User: The target is a YdhG-like domain-containing protein from the Terrabacteria group.

Target sequence: MMAAPASVEEYLVALPERQRVALGMLRKTIKAAAPGVTEAISYGMPAFKLNGRFLVSYAAFRNHCSLFPASEAVREALGEELKPYFTGKGTIRFSADEPLPGALVKRIVQVRIEEIAARSRR

Starting nanobody, numbered sequentially along the chain: QVQLQESGGGLVQPGGSLRLSCAASGRISIIYFASWFRQAPGKEREFVAVAIDDDDEIFYADSVQGRFTVSRDDAKNTVYLQMNSLKPEDTAVYYCAIDLDPASLGESLYWGQGTQVTVSA

In silico complex, binder last:
């Protein structure tokens, strides 16, 4: 049966081992960096939300993994550090065999938290 | 400031094909999230397909996987849906939806007016 995953756990279990391990590590890093997040499946892929707002999302594809988003705020804050992974539009791509550095992931999450908070202050 | 117009709908027999187009106009520098939704009579609108970024991050609803192909031509600000092996269950109004902002990832969609697809013998 080829149904969309109902949970992040269901999504990860269905992946080939290398991708499952890499995204499992990514998931743990994001959770540690963003207390209070919730998880859901959005458009067929795992998504983290903070206070009801999209925080980050990730997925595995045939030949790469992706982390969303490389928003303008993320690109500006990280600069050259993000450049090896940046697609040129709004996606961060990496290989399951060369996962994103944990420090980079934590920095991306922190910038996103600040970005969401700034949009909420009125 | 963004308008979407779908075209290419119509009446086809089961097993047939249609190609939908969605022309985006207005102040558009970049289309990030390019998607299709559909709504059958008496049902909630449902996700069909999305191409994020440059078509390397593509997702399909289970019901259309292997039969439908989403694509985009960013130079023309146009999104496409190739629909093959059509079934009566695919009968619906099909809507193009786009998001220009990576920070929202589908939270701030612009919507088209829809195009009718009818699959009937």

Model: All the structures and outcomes here are model predictions, and none has been tested experimentally.

User: Round 1 is A103D+L105F in CDR3. Does predicted binding improve over the starting design?

Model: No, it declines sharply. Ala103's backbone hydrogen-bonds to the target's Arg112, whereas Asp103 forms salt bridges with target Arg112 and Arg119 but sits near the like-charged Glu115. Leu105 rests on target Phe54 and Phe68, and the larger Phe105 also reaches Ser42, Tyr43, Met45 and Ser57. Crowding or charge repulsion could outweigh these gains, but the two mutations cannot be separated. Both are dropped.

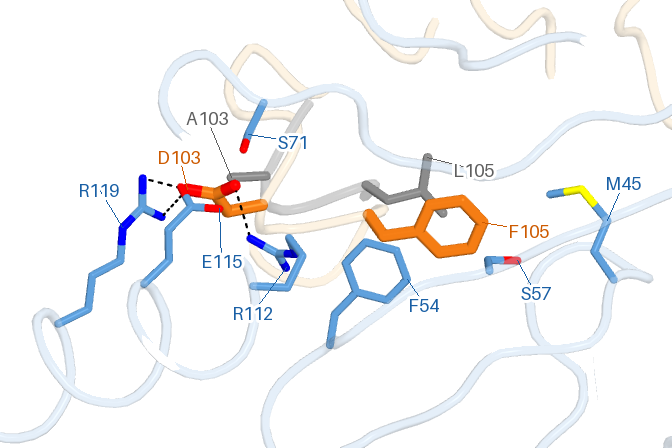
A103D+L105F near target Met45, Phe54, Arg112, Glu115 and Arg119, with old side chains gray, new ones orange and target residues blue. The close-ups each come from a single predicted structure, whose polar contacts are dashed; some don't hold up in repeat predictions, and the text doesn't count them.

User: Round 2 is F59L in CDR2. Does modelled binding survive intact?

Model: Yes, and it improves. Phe59 lies against the target's Gly44, Met45, Ala59 and Phe61. Leu59 keeps only Met45 and Phe61, while the binder's framework residue Phe37 gains contact with target Tyr43. A smaller hydrophobic side chain may let this face settle more snugly. F59L becomes the best design so far.

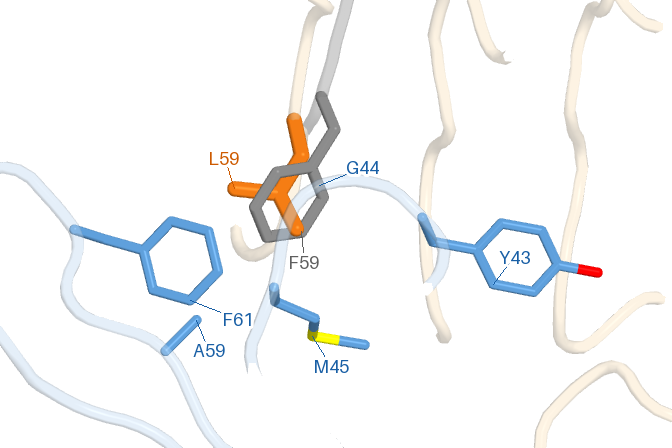
F59L beside target Gly44, Met45, Ala59 and Phe61.

User: For round 3, the claim is that I30S in CDR1 gives a better predicted binder than the best design so far. Agree or disagree?

Model: Disagree; it is about equal. Serine touches the target's Lys89 as isoleucine does, and binder Asp53 gains a salt bridge to that lysine. Isoleucine's bulk seems unnecessary here, but the mutation is not kept.

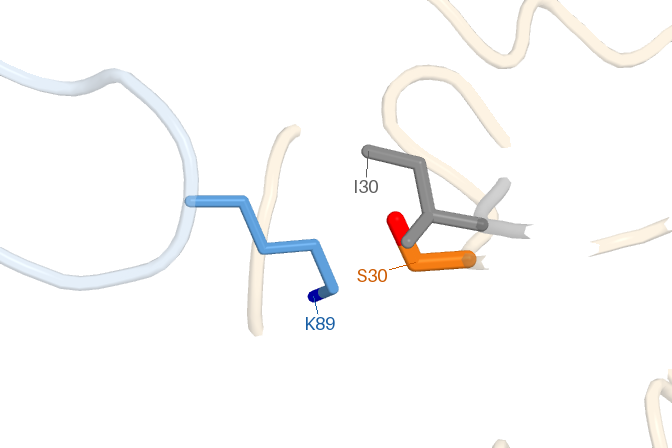
I30S next to target Lys89.

User: Round 4 combines I30S+Y32F+L105I. Is predicted binding stronger than in the best design so far?

Model: Yes, it improves. Ser30 now hydrogen-bonds to the target's Lys89. Losing the hydroxyl at CDR1 position 32 removes a hydrogen bond to the backbone of target Gly90, but Phe32 nestles against Phe68, Lys89 and Gly90. Ile105 keeps target Phe54 and exchanges Val56, Phe68 and Pro69 for Tyr43. Better hydrophobic fit may be responsible, though no single mutation can take the credit. All three carry forward.

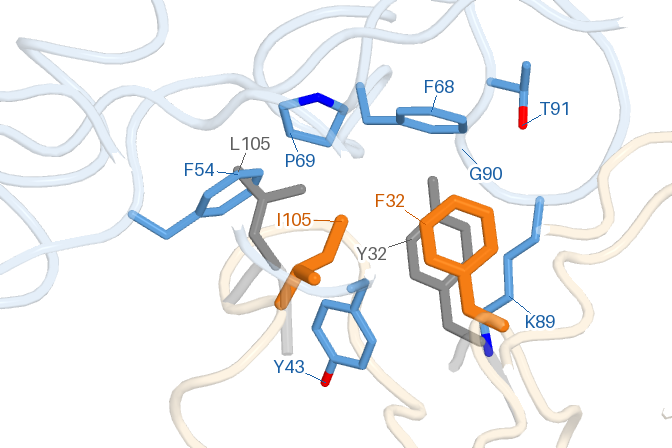
Y32F and L105I among target Tyr43, Phe54, Phe68, Lys89 and Gly90.

User: Round 5 puts prolines in CDR2 and CDR3 with D55P+L109P. Does computed binding hold up?

Model: Yes, and it improves. Position 55 has no lasting contact with the target before or after, and position 109 only grazes target Tyr43 either way, so the contacts don't explain the gain. Proline restricts the backbone and might steady these loops. Both mutations join the best design so far.

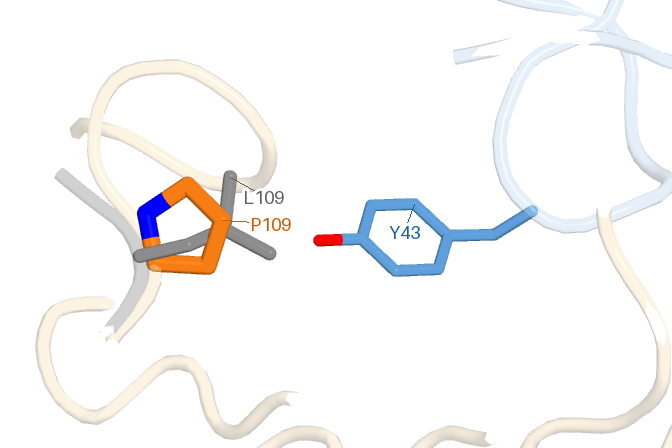
L109P near target Tyr43.

User: Round 6 tries V50P+D56P in CDR2. Would you agree that it is a better predicted binder?

Model: No, it is far worse. Val50 sits against the target's Tyr43, which Pro50 hardly reaches. Asp56 forms a salt bridge with target Arg93, whereas Pro56 merely brushes Phe61. The binder shifts position, and its Ser30 loses hold of target Lys89. These prolines may distort backbone that supports the interface. Neither is kept.

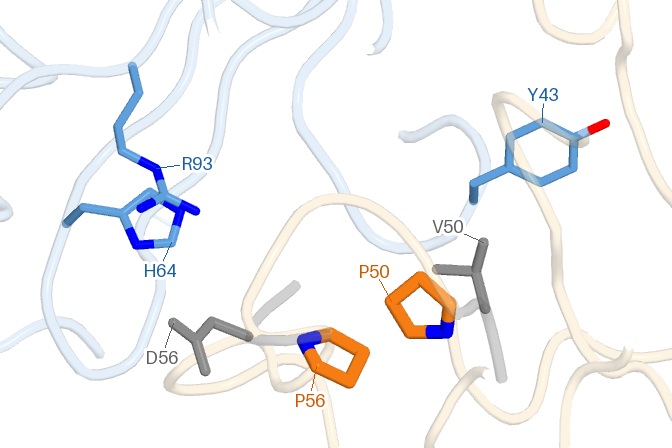
V50P+D56P with target Tyr43, His64 and Arg93.

User: Round 7 is F32L+A103P+S104Y. Does predicted binding improve on the best design so far?

Model: No, it falls steeply. Leu32 keeps target Gly90 but loses Phe68 and Lys89. Pro103, with no backbone NH, loses the hydrogen bond to target Arg112. In CDR3, Ser104 only skims target Phe54 and Arg119, while Tyr104 presses on Phe54, Pro69 and Arg112 and bonds to Arg119 through its backbone. The binder moves, perhaps pushed by the new ring or loosened by the lost contacts. The set is discarded.

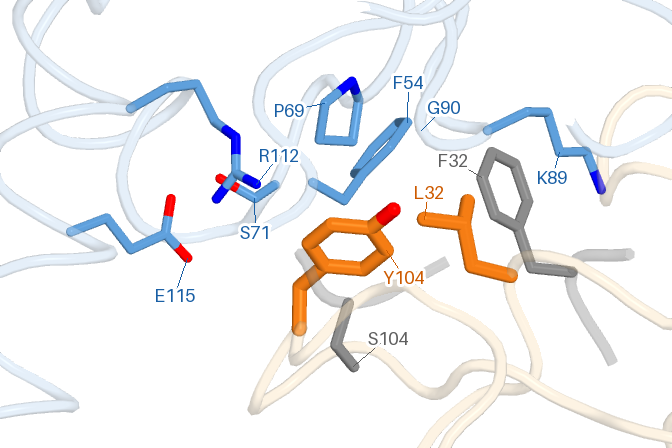
F32L and S104Y near target Phe54, Pro69, Lys89, Gly90 and Arg112.

User: Does modelled binding survive D54Y+I105W in round 8?

Model: No, it weakens greatly. In CDR2, Asp54 pairs with the target's Arg93, while Tyr54 finds no stable partner. Trp105 adds target Met45, Ser57 and Phe68 to isoleucine's contacts, and binder Phe33 loses Met45. As in round 1, a large ring at 105 may crowd the site, although the lost salt bridge could also be responsible. Both are dropped.

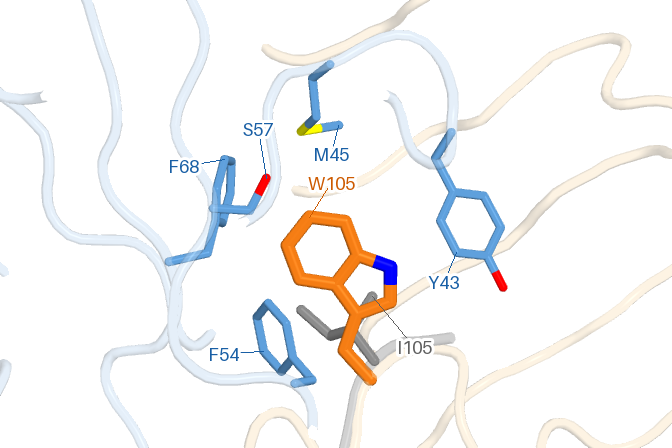
I105W among target Tyr43, Met45, Phe54, Ser57 and Phe68.

User: The claim in round 9 is that D99G in CDR3 raises predicted affinity. Agree or disagree?

Model: Disagree; it lowers it. Asp99 hydrogen-bonds to the target's Tyr43, and glycine has no side chain to do so. Binder Ser30 also loses its hydrogen bonds to target Lys89. The carboxylate probably anchors the tyrosine's hydroxyl, and glycine may loosen the loop as well. Asp99 stays.

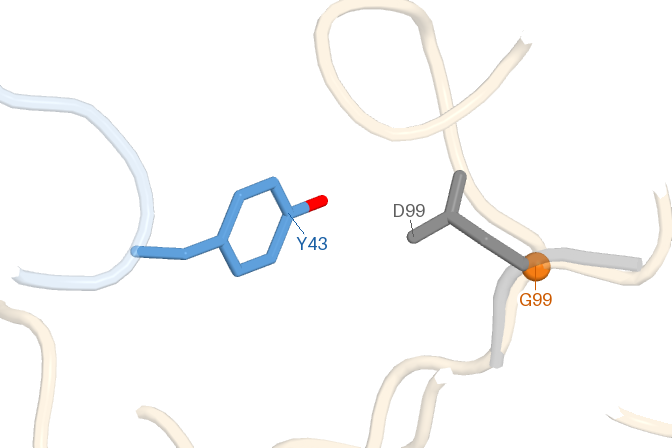
D99G beside target Tyr43.

User: Round 10 is D56A. Is predicted binding better than in the best design so far?

Model: No, it is on a par. The salt bridge to target Arg93 disappears, and Ala56 only lightly touches Phe61 and His64. Binder Asp54 still pairs with Arg93, which may make Asp56 dispensable. This suggests that round 6 suffers from something beyond the lost charge. The mutation is not adopted.

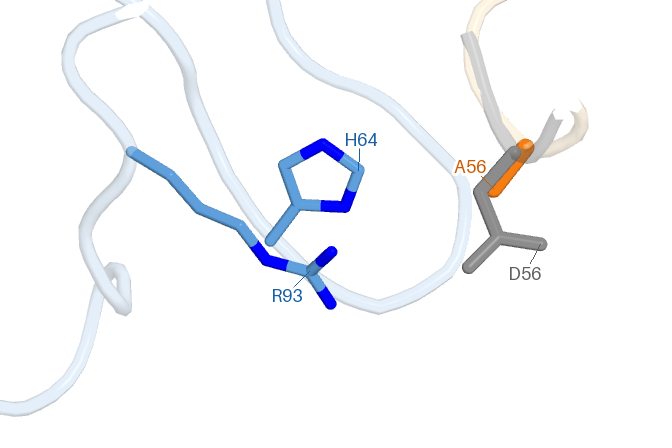
D56A near target His64 and Arg93.

User: Does computed binding survive D101N in round 11?

Model: Yes, intact. In CDR3, Asp101 forms a salt bridge with the target's Arg119, while neutral Asn101 makes no persistent contact. That bridge seems to add little, perhaps because water competes for both charges. The best design so far is unchanged.

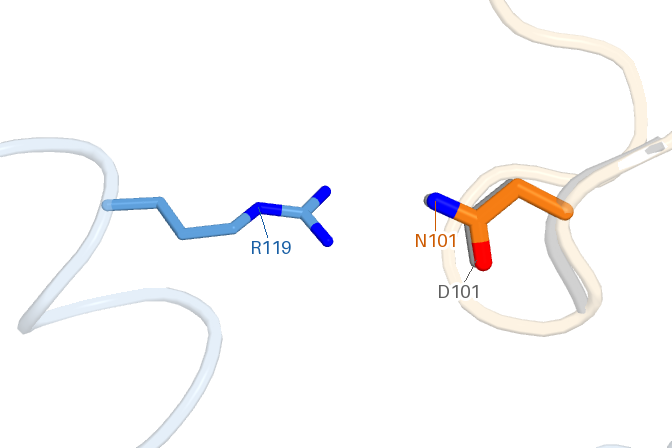
D101N near target Arg119.

User: For round 12, the claim is that L59W+D99S+L100M is a better predicted binder. Do you agree?

Model: No, it is much worse. Trp59 keeps target Met45, contacts Gly44 and hydrogen-bonds to the Tyr43 and Gly44 backbone, but gives up Phe61. Ser99 loses the hydrogen bond to target Tyr43, and Met100, also in CDR3, loses leucine's backbone bond to target Lys89. The result fits a preference for leucine at 59 and aspartate at 99, without isolating either. None is kept.

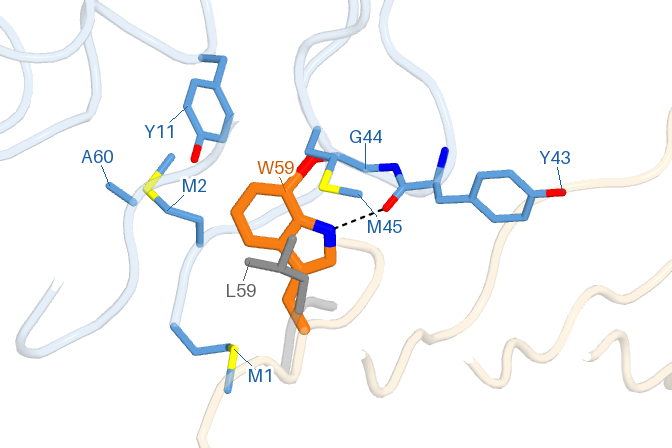
L59W by target Tyr43, Gly44, Met45 and Ala60.

User: Round 13 pairs D101Q+A103Y. Does predicted binding improve over the best design so far?

Model: No, it is about level. Gln101 gives up the salt bridge to target Arg119, much as asparagine does. Tyr103 preserves alanine's backbone bond to target Arg112 and leans on Arg119. There appears to be room for a ring at 103, but no clear reward. Neither carries forward.

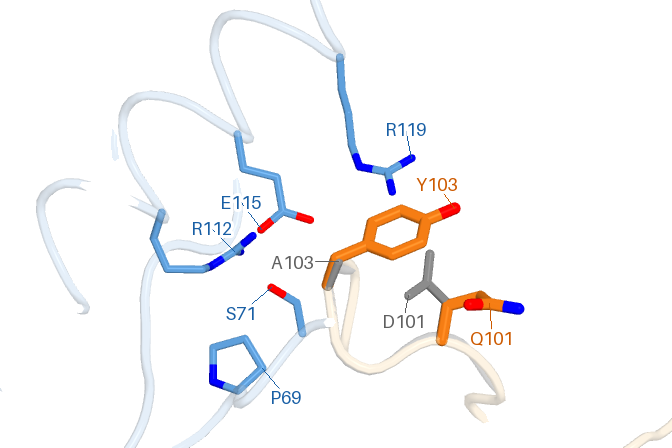
D101Q+A103Y near target Arg112, Glu115 and Arg119.

User: Does modelled binding come through F32W+E57K+I105P intact in round 14?

Model: No, it weakens. Trp32 touches the same target residues as phenylalanine, and Pro105 keeps target Phe54 but loses Tyr43. In CDR2, Glu57 hydrogen-bonds to target His64 and Ser66; Lys57 keeps His64 and gains Phe68 and Thr91, but loses Ser66. Binder Asp54 also parts from target Arg93. A positive charge may be unwelcome near that arginine, though the other mutations could contribute. All are dropped.

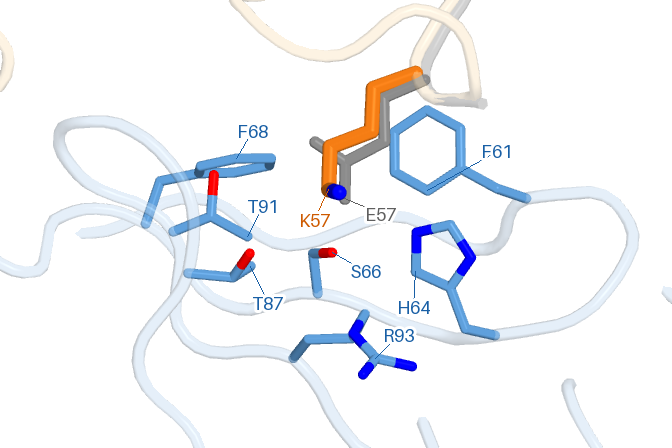
E57K among target Phe61, His64, Ser66, Phe68, Thr91 and Arg93.

User: The claim in round 15 is that A103G improves predicted binding. Agree or disagree?

Model: Disagree; it is about the same. Glycine makes the same backbone hydrogen bond to the target's Arg112, so alanine's methyl group seems to contribute little. Ala103 stays.

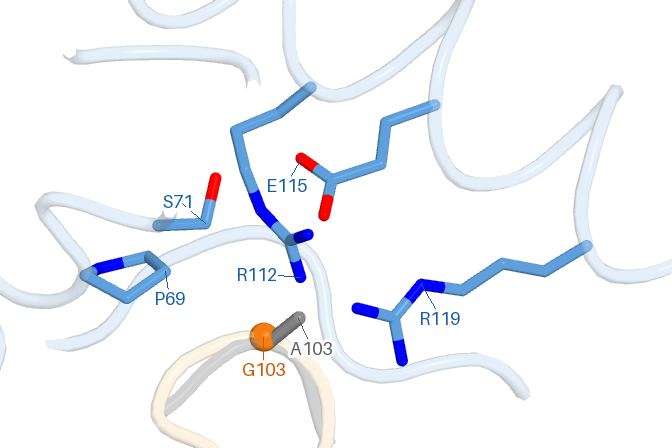
A103G near target Arg112, Glu115 and Arg119.

User: Round 16 is A103E. Is predicted binding stronger than in the best design so far?

Model: No, it is comparable. Glu103 keeps the backbone bond to target Arg112, although it lies near the negative Glu115 and binder Asp101 loses its bridge to target Arg119. Tolerance of this acid hints that L105F is the larger problem in round 1, but aspartate is shorter and the surrounding design differs. The mutation is not kept.

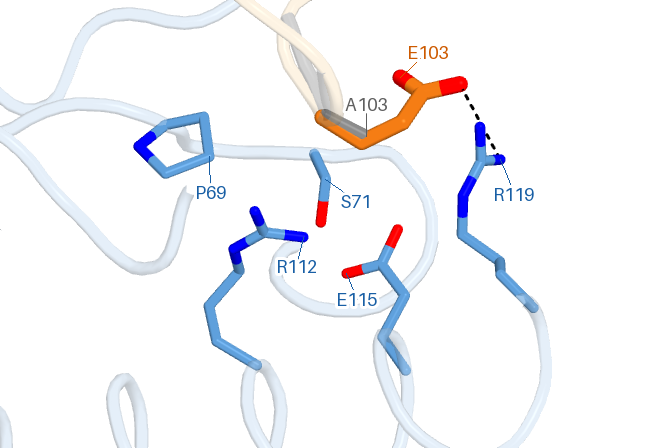
A103E near target Arg112, Glu115 and Arg119.

User: Which design is best overall?

Model: The round 5 design, carrying I30S+Y32F+D55P+F59L+L105I+L109P. It is predicted to bind far better than the start, with a confidently modelled interface.

Its sequence is: QVQLQESGGGLVQPGGSLRLSCAASGRISSIFFASWFRQAPGKEREFVAVAIDDPDEILYADSVQGRFTVSRDDAKNTVYLQMNSLKPEDTAVYYCAIDLDPASIGESPYWGQGTQVTVSA

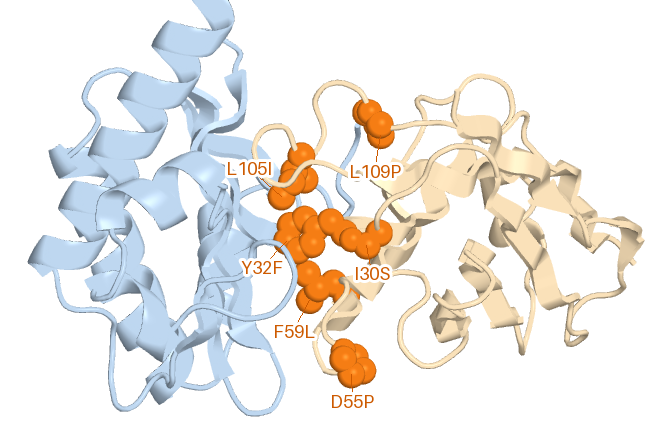
The final complex, with the target pale blue, the binder pale orange and side chains that differ from the start as orange spheres.

User: What does this target want from a binder?

Model: The predictions favor a close hydrophobic fit around the target's Tyr43, Met45, Phe54, Phe61 and Phe68. The binder supplies Phe32, Phe33, Phe37, Phe47, Val50 and Ile52, with medium-sized aliphatic side chains at 59 and 105. Single mutations give the clearest support for Leu59 and for Asp99, which hydrogen-bonds to target Tyr43.

Around this core, the favored design holds target Lys89 through Ser30, Asp53 and the Leu100 backbone. Acidic side chains suit the nearby polar sites: binder Asp54 meets target Arg93, Glu57 meets His64 and Ser66, and Glu107 meets Arg53. The salt bridges from binder Asp56 and Asp101 each appear optional, and position 103 accepts varied side chains that preserve its backbone bond to target Arg112.

The predictions favor the proline pair at binder positions 55 and 109, which hardly touch the target. They argue against removing Asp99 and, less certainly because these mutations come in combinations, against large rings at 59, 104 or 105, lysine at 57, and prolines at the contact positions 50, 56, 103 and 105.